Mutations in a nanobody designed against an Acinetobacter DUF4424 protein

The target is a DUF4424 domain-containing protein from an unclassified Acinetobacter.

Target sequence: MKILNTLLFASLSVMSSFAAAQNFADGAKMVRYESLQDGSKSHVEYSYFYDDMEGEALQIKLLGPNRPNQLTGKVFGAVPHSPMAEDDAAEFRKMLKKLGISKASLDSGCHFKGRAQLEIIELEEWANHYDTDGNTAKIALDNIAIEKAPIYKCDGQGGLNR

Starting nanobody, numbered sequentially along the chain: QVQLQESGGGLVQAGGSLRLSCAASGSTFSTYLVGWYRQAPGKQRELVAVIKGDGTLYADSVKGRFTISRDNAKNTVYLQMDSLRPEDTAVYYCNARRSPSAPIQYWGQGTQVTVSS

A model of the two together, with the target as the first chain:
Amino acid sequence: MKILNTLLFASLSVMSSFAAAQNFADGAKMVRYESLQDGSKSHVEYSYFYDDMEGEALQIKLLGPNRPNQLTGKVFGAVPHSPMAEDDAAEFRKMLKKLGISKASLDSGCHFKGRAQLEIIELEEWANHYDTDGNTAKIALDNIAIEKAPIYKCDGQGGLNR
Amino acid sequence: QVQLQESGGGLVQAGGSLRLSCAASGSTFSTYLVGWYRQAPGKQRELVAVIKGDGTLYADSVKGRFTISRDNAKNTVYLQMDSLRPEDTAVYYCNARRSPSAPIQYWGQGTQVTVSS
Repeated sequence: MKILNTLLFASLSVMSSFAAAQNFADGAKMVRYESLQDGSKSHVEYSYFYDDMEGEALQIKLLGPNRPNQLTGKVFGAVPHSPMAEDDAAEFRKMLKKLGISKASLDSGCHFKGRAQLEIIELEEWANHYDTDGNTAKIALDNIAIEKAPIYKCDGQGGLNR
Repeated sequence: QVQLQESGGGLVQAGGSLRLSCAASGSTFSTYLVGWYRQAPGKQRELVAVIKGDGTLYADSVKGRFTISRDNAKNTVYLQMDSLRPEDTAVYYCNARRSPSAPIQYWGQGTQVTVSS
């Protein structure tokens, strides 16, 4: 039987061996990290909330260890990795359902918060960014494992920090 | 709920110009962050230009040659590409999202731009 210890794989890293940088005229810089797509998962904390200005948001915070290790603690907006999908909103709903979130609307100041292991296909990390950019992570929908079921909280702290 | 269609690609000589269009249907996207991305064969996708409200962002490689603009009455975003170079050859994609960190993004099918030397 060749069942690998999940804890050992979590310590081996979830991140890609490829990183590419792009510079922008206003001094912003973006680094894209691409996964080897070997099925490895990251431990994450996640929060689903509604921002009055920006709409629905799903954020993940990478819980170490990660490669590179400096990604530990960083927060990304999570999107489904669905290259053949024709309806990204439907794919996002599918992602929420797989994270244990079925409620269609959120009360002001409320959020769902949980923990999961996710296969992250791609990360885009911005430095010196402007309001027109943002940190994003593409998540494989066929490789999600819930660690702690999401809890609905109404404490005014929707987003994940740091 | 938003469907995007790119148009305006084609074959053009170096130094020439093209205007790409990204027309939205299904819903208006006048308040969305709309971007143009491109991907050449064997290369990673890169962001070319973004518009949200009056704010714009351009890749260094296209600054001064490309201009992104929006016509809200036509629910359309444009990319005016001037002084085209062979290295601008790629499939160009339109992307729309409500915010920089929004989890729902809409993509067009892409339009091919080929710049001959």

All structures and binding changes described here are computed predictions, and none is measured.

Candidate 1. Proline 103 to tyrosine, in the binder's CDR3 loop, is predicted to weaken binding greatly. Pro103 rests against target Glu56, Ala57 and Phe92, whereas the tyrosine variant has no reliably modelled binding position. A compact ring that also restrains the loop may suit this partly nonpolar site better than a large aromatic group. The starting design is kept.

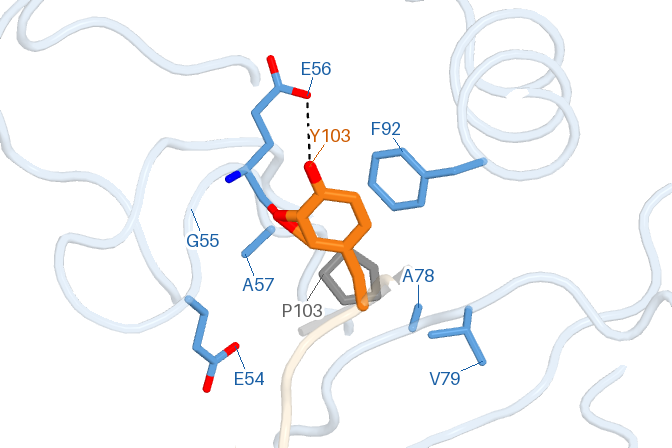
Proline 103 to tyrosine, with the old side chain in gray, the new one in orange and target residues, including Glu56, Ala57 and Phe92, in blue. Throughout, dashed lines are the polar contacts of just the one model drawn; the description keeps to bonds found in a majority of the models.

Candidate 2. Our model suggests that arginine 98 to tyrosine, also in CDR3, severely hinders recognition of the target. Arg98 donates a hydrogen bond to the backbone of target Glu54, and the complex becomes uncertain after the mutation. A flexible, positively charged side chain plausibly fits this acidic stretch better than a rigid, neutral ring, and Arg98 stays.

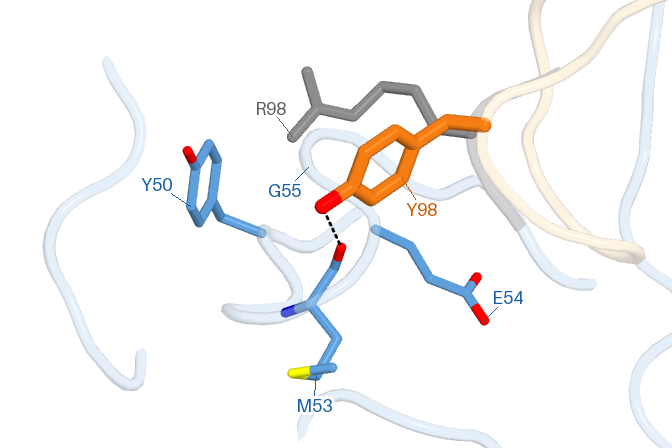
Arginine 98 to tyrosine, beside target Tyr50, Met53, Glu54 and Gly55.

Candidate 3. Tyrosine 106 to glutamate in CDR3 is flagged for a large predicted loss of affinity. Tyr106 only grazes target Asp88, and the variant cannot be placed with confidence. So small a contact hardly explains the loss, but glutamate may repel Asp88, or the tyrosine may support the loop's shape. The mutation is dropped.

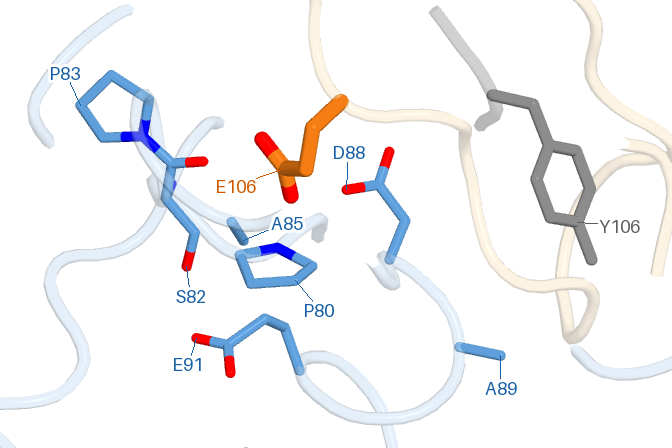
Tyrosine 106 to glutamate, overlaid on the earlier design's pose near target Pro80, Asp88, Ala89 and Glu91.

Candidate 4. Scoring leucine 57 to aspartate in CDR2 together with serine 99 to isoleucine in CDR3 predicts much poorer binding. Leu57 lies against target Phe24, Asp26 and Trp126, while Ser99 touches and hydrogen-bonds to target Glu54. No dependable complex emerges for the pair, which is discarded. Aspartate would put a negative charge beside two aromatic rings and another acid, and isoleucine lacks serine's hydroxyl, so either could be responsible.

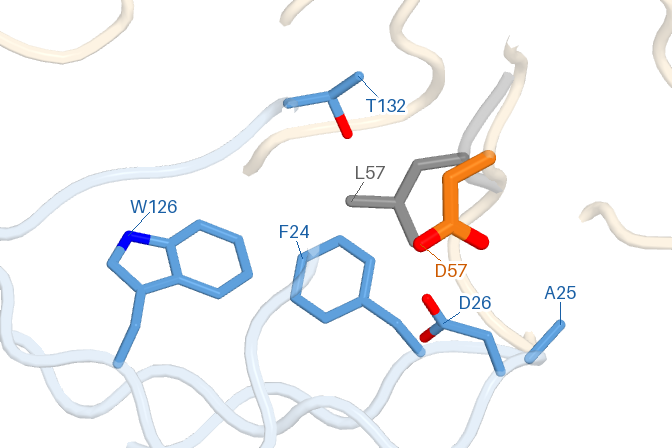
Leucine 57 to aspartate, overlaid on the earlier design's pose near target Phe24, Asp26 and Trp126.

Candidate 5. As for leucine 57 to tyrosine with isoleucine 104 to threonine, the nanobody is expected to bind far worse. Leu57 sits on the aromatic patch of target Phe24 and Trp126, and Ile104 in CDR3 meets target Ala89 and Phe92 on a helix. The new contacts cannot be established. Tyrosine may crowd the first site, and the smaller, more polar threonine may cover the second poorly, but the effects are not separable. Neither is kept.

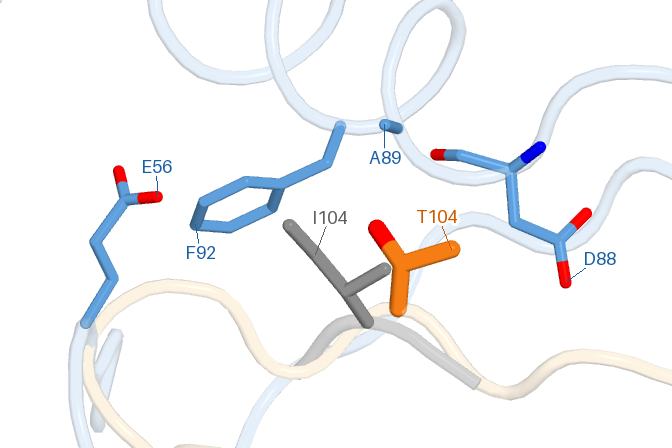
Isoleucine 104 to threonine, overlaid on the earlier design's pose near target Glu56, Asp88, Ala89 and Phe92.

Candidate 6. The alanine 59 to lysine variant, set against the best design so far, is a weaker predicted binder. Ala59 in CDR2 contacts target Phe24, and the lysine variant's placement is uncertain. A methyl group probably fits against that ring more easily than a long, charged chain. The starting design still stands.

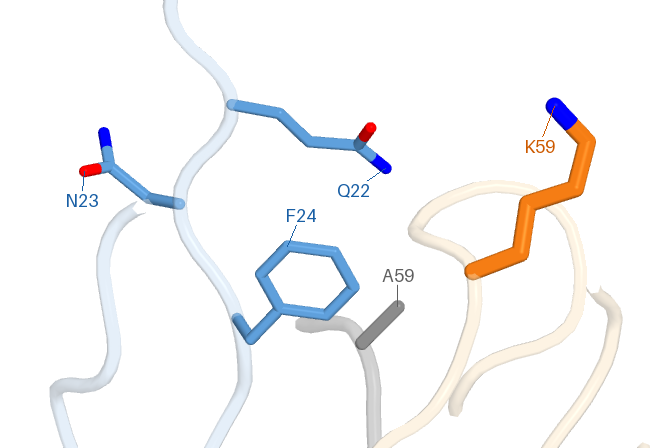
Alanine 59 to lysine, beside target Gln22, Asn23 and Phe24.

Candidate 7. Leucine 33 to isoleucine, in the binder's CDR1, is predicted to strengthen binding. Leu33 packs against target Thr132, whereas Ile33, equally hydrophobic but branched nearer the backbone, only brushes it. The reduced contact does not explain the gain. This variant becomes the best design so far.

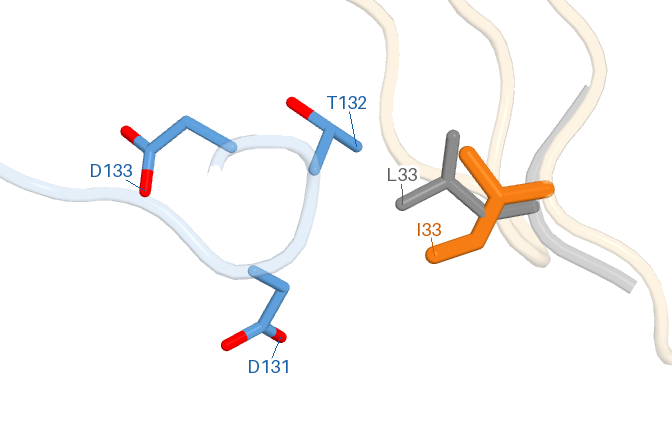
Leucine 33 to isoleucine, beside target Asp131, Thr132 and Asp133.

Candidate 8. Our model predicts that valine 50 to tryptophan in CDR2 enhances recognition of the target. Val50 scarcely reaches target Thr132, while Trp50 lies against it. The broad indole ring appears to fill space that the short valine leaves open. Trp50 is carried forward with Ile33.

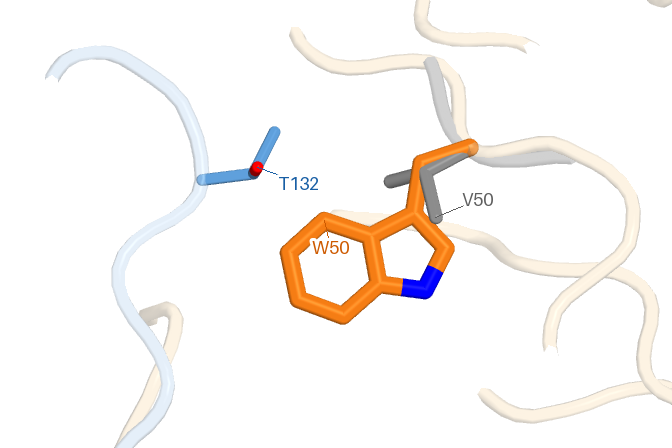
Valine 50 to tryptophan, beside target Thr132.

Candidate 9. Serine 99 to tyrosine is flagged for a predicted gain in affinity. In the best design so far, Ser99 simply rests on target Glu54. Tyr99 keeps that contact and adds a hydrogen bond to the backbone of target Glu56, although binder Ile104 loses a contact with target Asp88. Tyrosine's longer reach probably carries a hydroxyl to a partner that serine cannot use. Tyr99 joins Ile33 and Trp50.

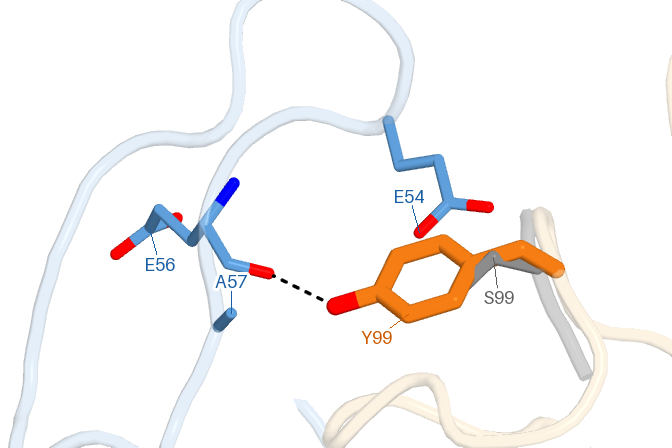
Serine 99 to tyrosine, beside target Glu54, Glu56 and Ala57.

Candidate 10. Scoring tyrosine 58 to aspartate in CDR2 with serine 101 to phenylalanine in CDR3 predicts much poorer binding. Tyr58 forms a main-chain hydrogen bond with target Ala25, and Ser101 lightly touches target Gly77 and the stretch from Asp133 to Thr136. The variant yields no trustworthy arrangement and is dropped. Aspartate could unsettle the backbone pairing, or phenylalanine could be too bulky for its surroundings, and neither is tested alone.

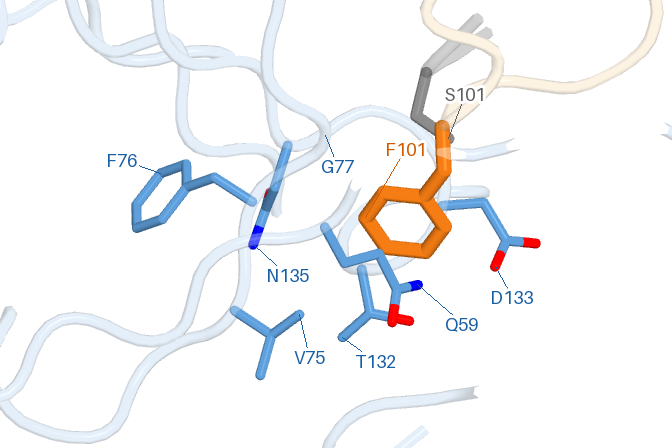
Serine 101 to phenylalanine, among target residues including Gly77, Asp133 and Asn135.

Candidate 11. As for alanine 102 to serine in CDR3, the nanobody is expected to bind worse. Both residues make only marginal contact with target Val79, so the contacts do not account for the loss. The added hydroxyl might alter the loop's preferred shape. Ala102 is retained.

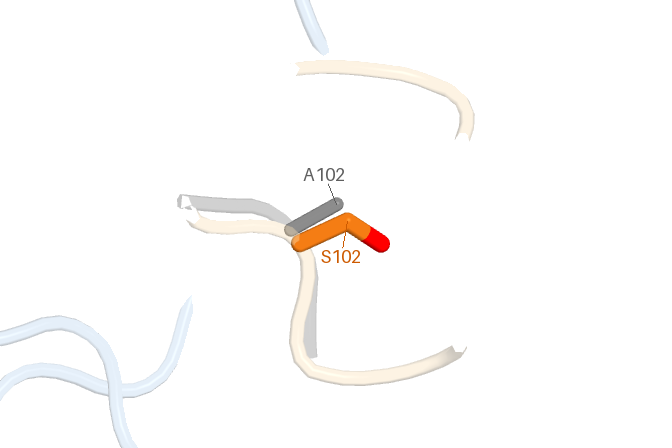
Alanine 102 to serine, with no target residue close enough to be drawn.

Candidate 12. The glycine 55 to serine variant, set against the best design so far, is a roughly equivalent predicted binder. Neither residue at this CDR2 position holds a steady contact with the target. Elsewhere, binder Ile104 gains contact with target Asp88 and binder Trp107 with target Asp87, without evident benefit. The best design so far is unchanged.

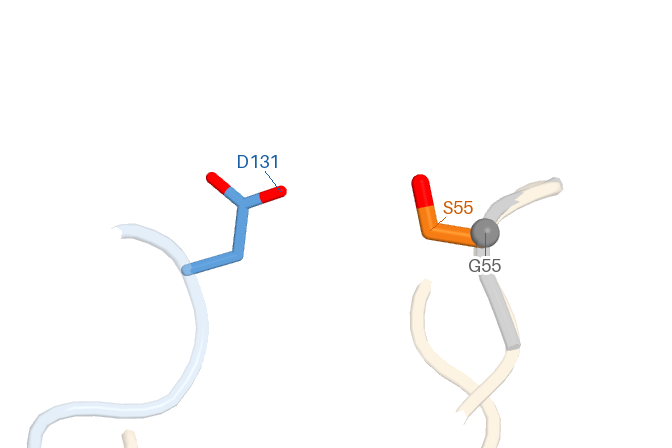
Glycine 55 to serine, near target Asp131.

Candidate 13. Isoleucine 33 back to leucine, combined with glycine 55 to serine, is predicted to strengthen binding. Neither position contacts the target consistently, before or after. However, binder Trp50 now meets target Trp126 and Tyr130, and binder Leu57 also reaches Tyr130, which suggests that CDR2 settles more fully onto the aromatic surface. Since Ser55 alone makes little difference, leucine appears preferable in this setting, despite isoleucine's advantage in candidate 7. Whether that preference requires Ser55 is untested. Both mutations are carried forward.

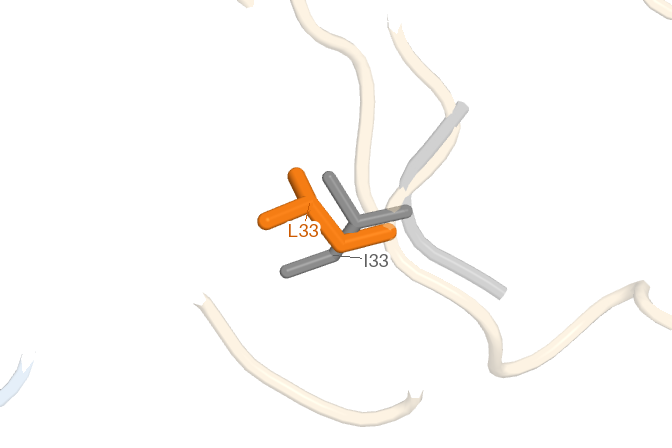
Isoleucine 33 to leucine, with no target residue near enough to be shown.

Candidate 14. Our model suggests that proline 103 to leucine with tyrosine 106 to methionine severely hinders recognition of the target. Pro103 contacts target Glu56, Ala57 and Phe92, and Tyr106 skims target Asp88, but the variant has no reliable placement. Both replacements are hydrophobic and more flexible, so lost shape or rigidity in CDR3 is a possible cause. Their separate contributions are unknown, and both are discarded.

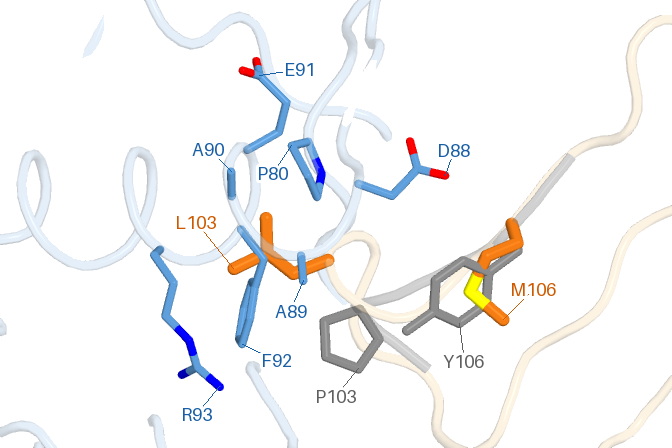
Proline 103 to leucine and tyrosine 106 to methionine, overlaid on the earlier design's pose near target Asp88, Ala89 and Phe92.

Candidate 15. Proline 103 to lysine is flagged for a large predicted loss of affinity. Proline's fit against target Glu56, Ala57 and Phe92 again gives way to an uncertain complex. Lysine could in principle pair with Glu56, but the result, like that for tyrosine, suggests that the compact ring and constrained backbone matter more. Pro103 stays.

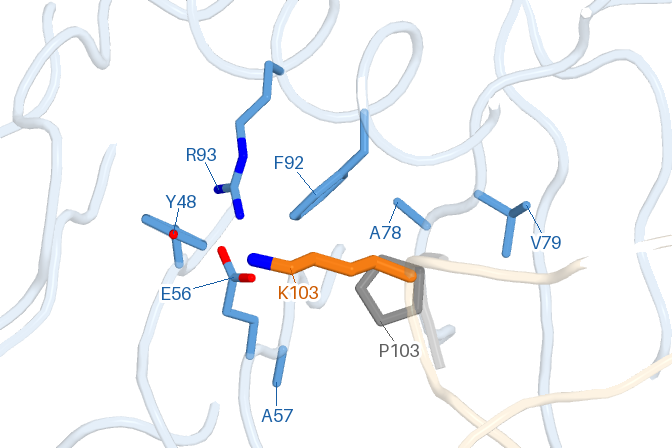
Proline 103 to lysine, overlaid on the earlier design's pose near target Glu56, Ala57 and Phe92.

The best design overall is candidate 13, which has a confidently modelled interface and is predicted to bind far better than the starting nanobody. It carries valine 50 to tryptophan, glycine 55 to serine and serine 99 to tyrosine, with position 33 restored to leucine.

Final sequence: QVQLQESGGGLVQAGGSLRLSCAASGSTFSTYLVGWYRQAPGKQRELVAWIKGDSTLYADSVKGRFTISRDNAKNTVYLQMDSLRPEDTAVYYCNARRYPSAPIQYWGQGTQVTVSS

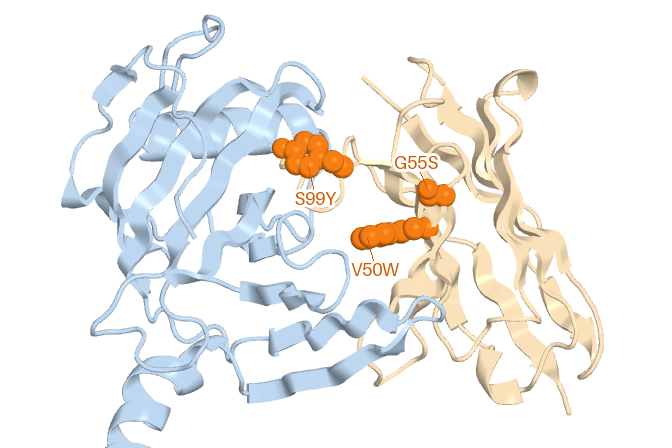
The final complex, with the target in pale blue, the binder in pale orange and the side chains that differ from the start as orange spheres.

Against this target, the predictions favor hydrophobic cover of the aromatic surface formed by Phe24, Trp126 and Tyr130. The binder supplies it with leucines at 47 and 57, a large aromatic ring at 50 and a small alanine at 59. Alongside, binder Leu47, Tyr58 and Asp60 use their backbones to hydrogen-bond with target Gln22, Ala25 and Asn23, respectively, and binder Arg45 forms salt bridges with target Glu122 and Glu124. Framework positions 45, 47 and 60 are never mutated, so their importance is inferred from contacts alone.

In CDR3, the predictions favor tyrosine at 99 to reach target Glu54 and Glu56, and proline at 103 against target Ala57 and Phe92, with the nonpolar binder Ile104 covering the target helix. They also favor keeping binder Arg98, Ala102 and Tyr106, although none makes a prominent contact in the final complex. The single changes they disfavor are a bulky or charged replacement for Pro103, tyrosine at 98, lysine at 59, serine at 102 and glutamate at 106, near target Asp88. Replacements at 57, 58, 101 and 104 fare badly only as tested in pairs, so the case against each is less certain. At position 33, the favored hydrophobic side chain appears to depend on the rest of the design.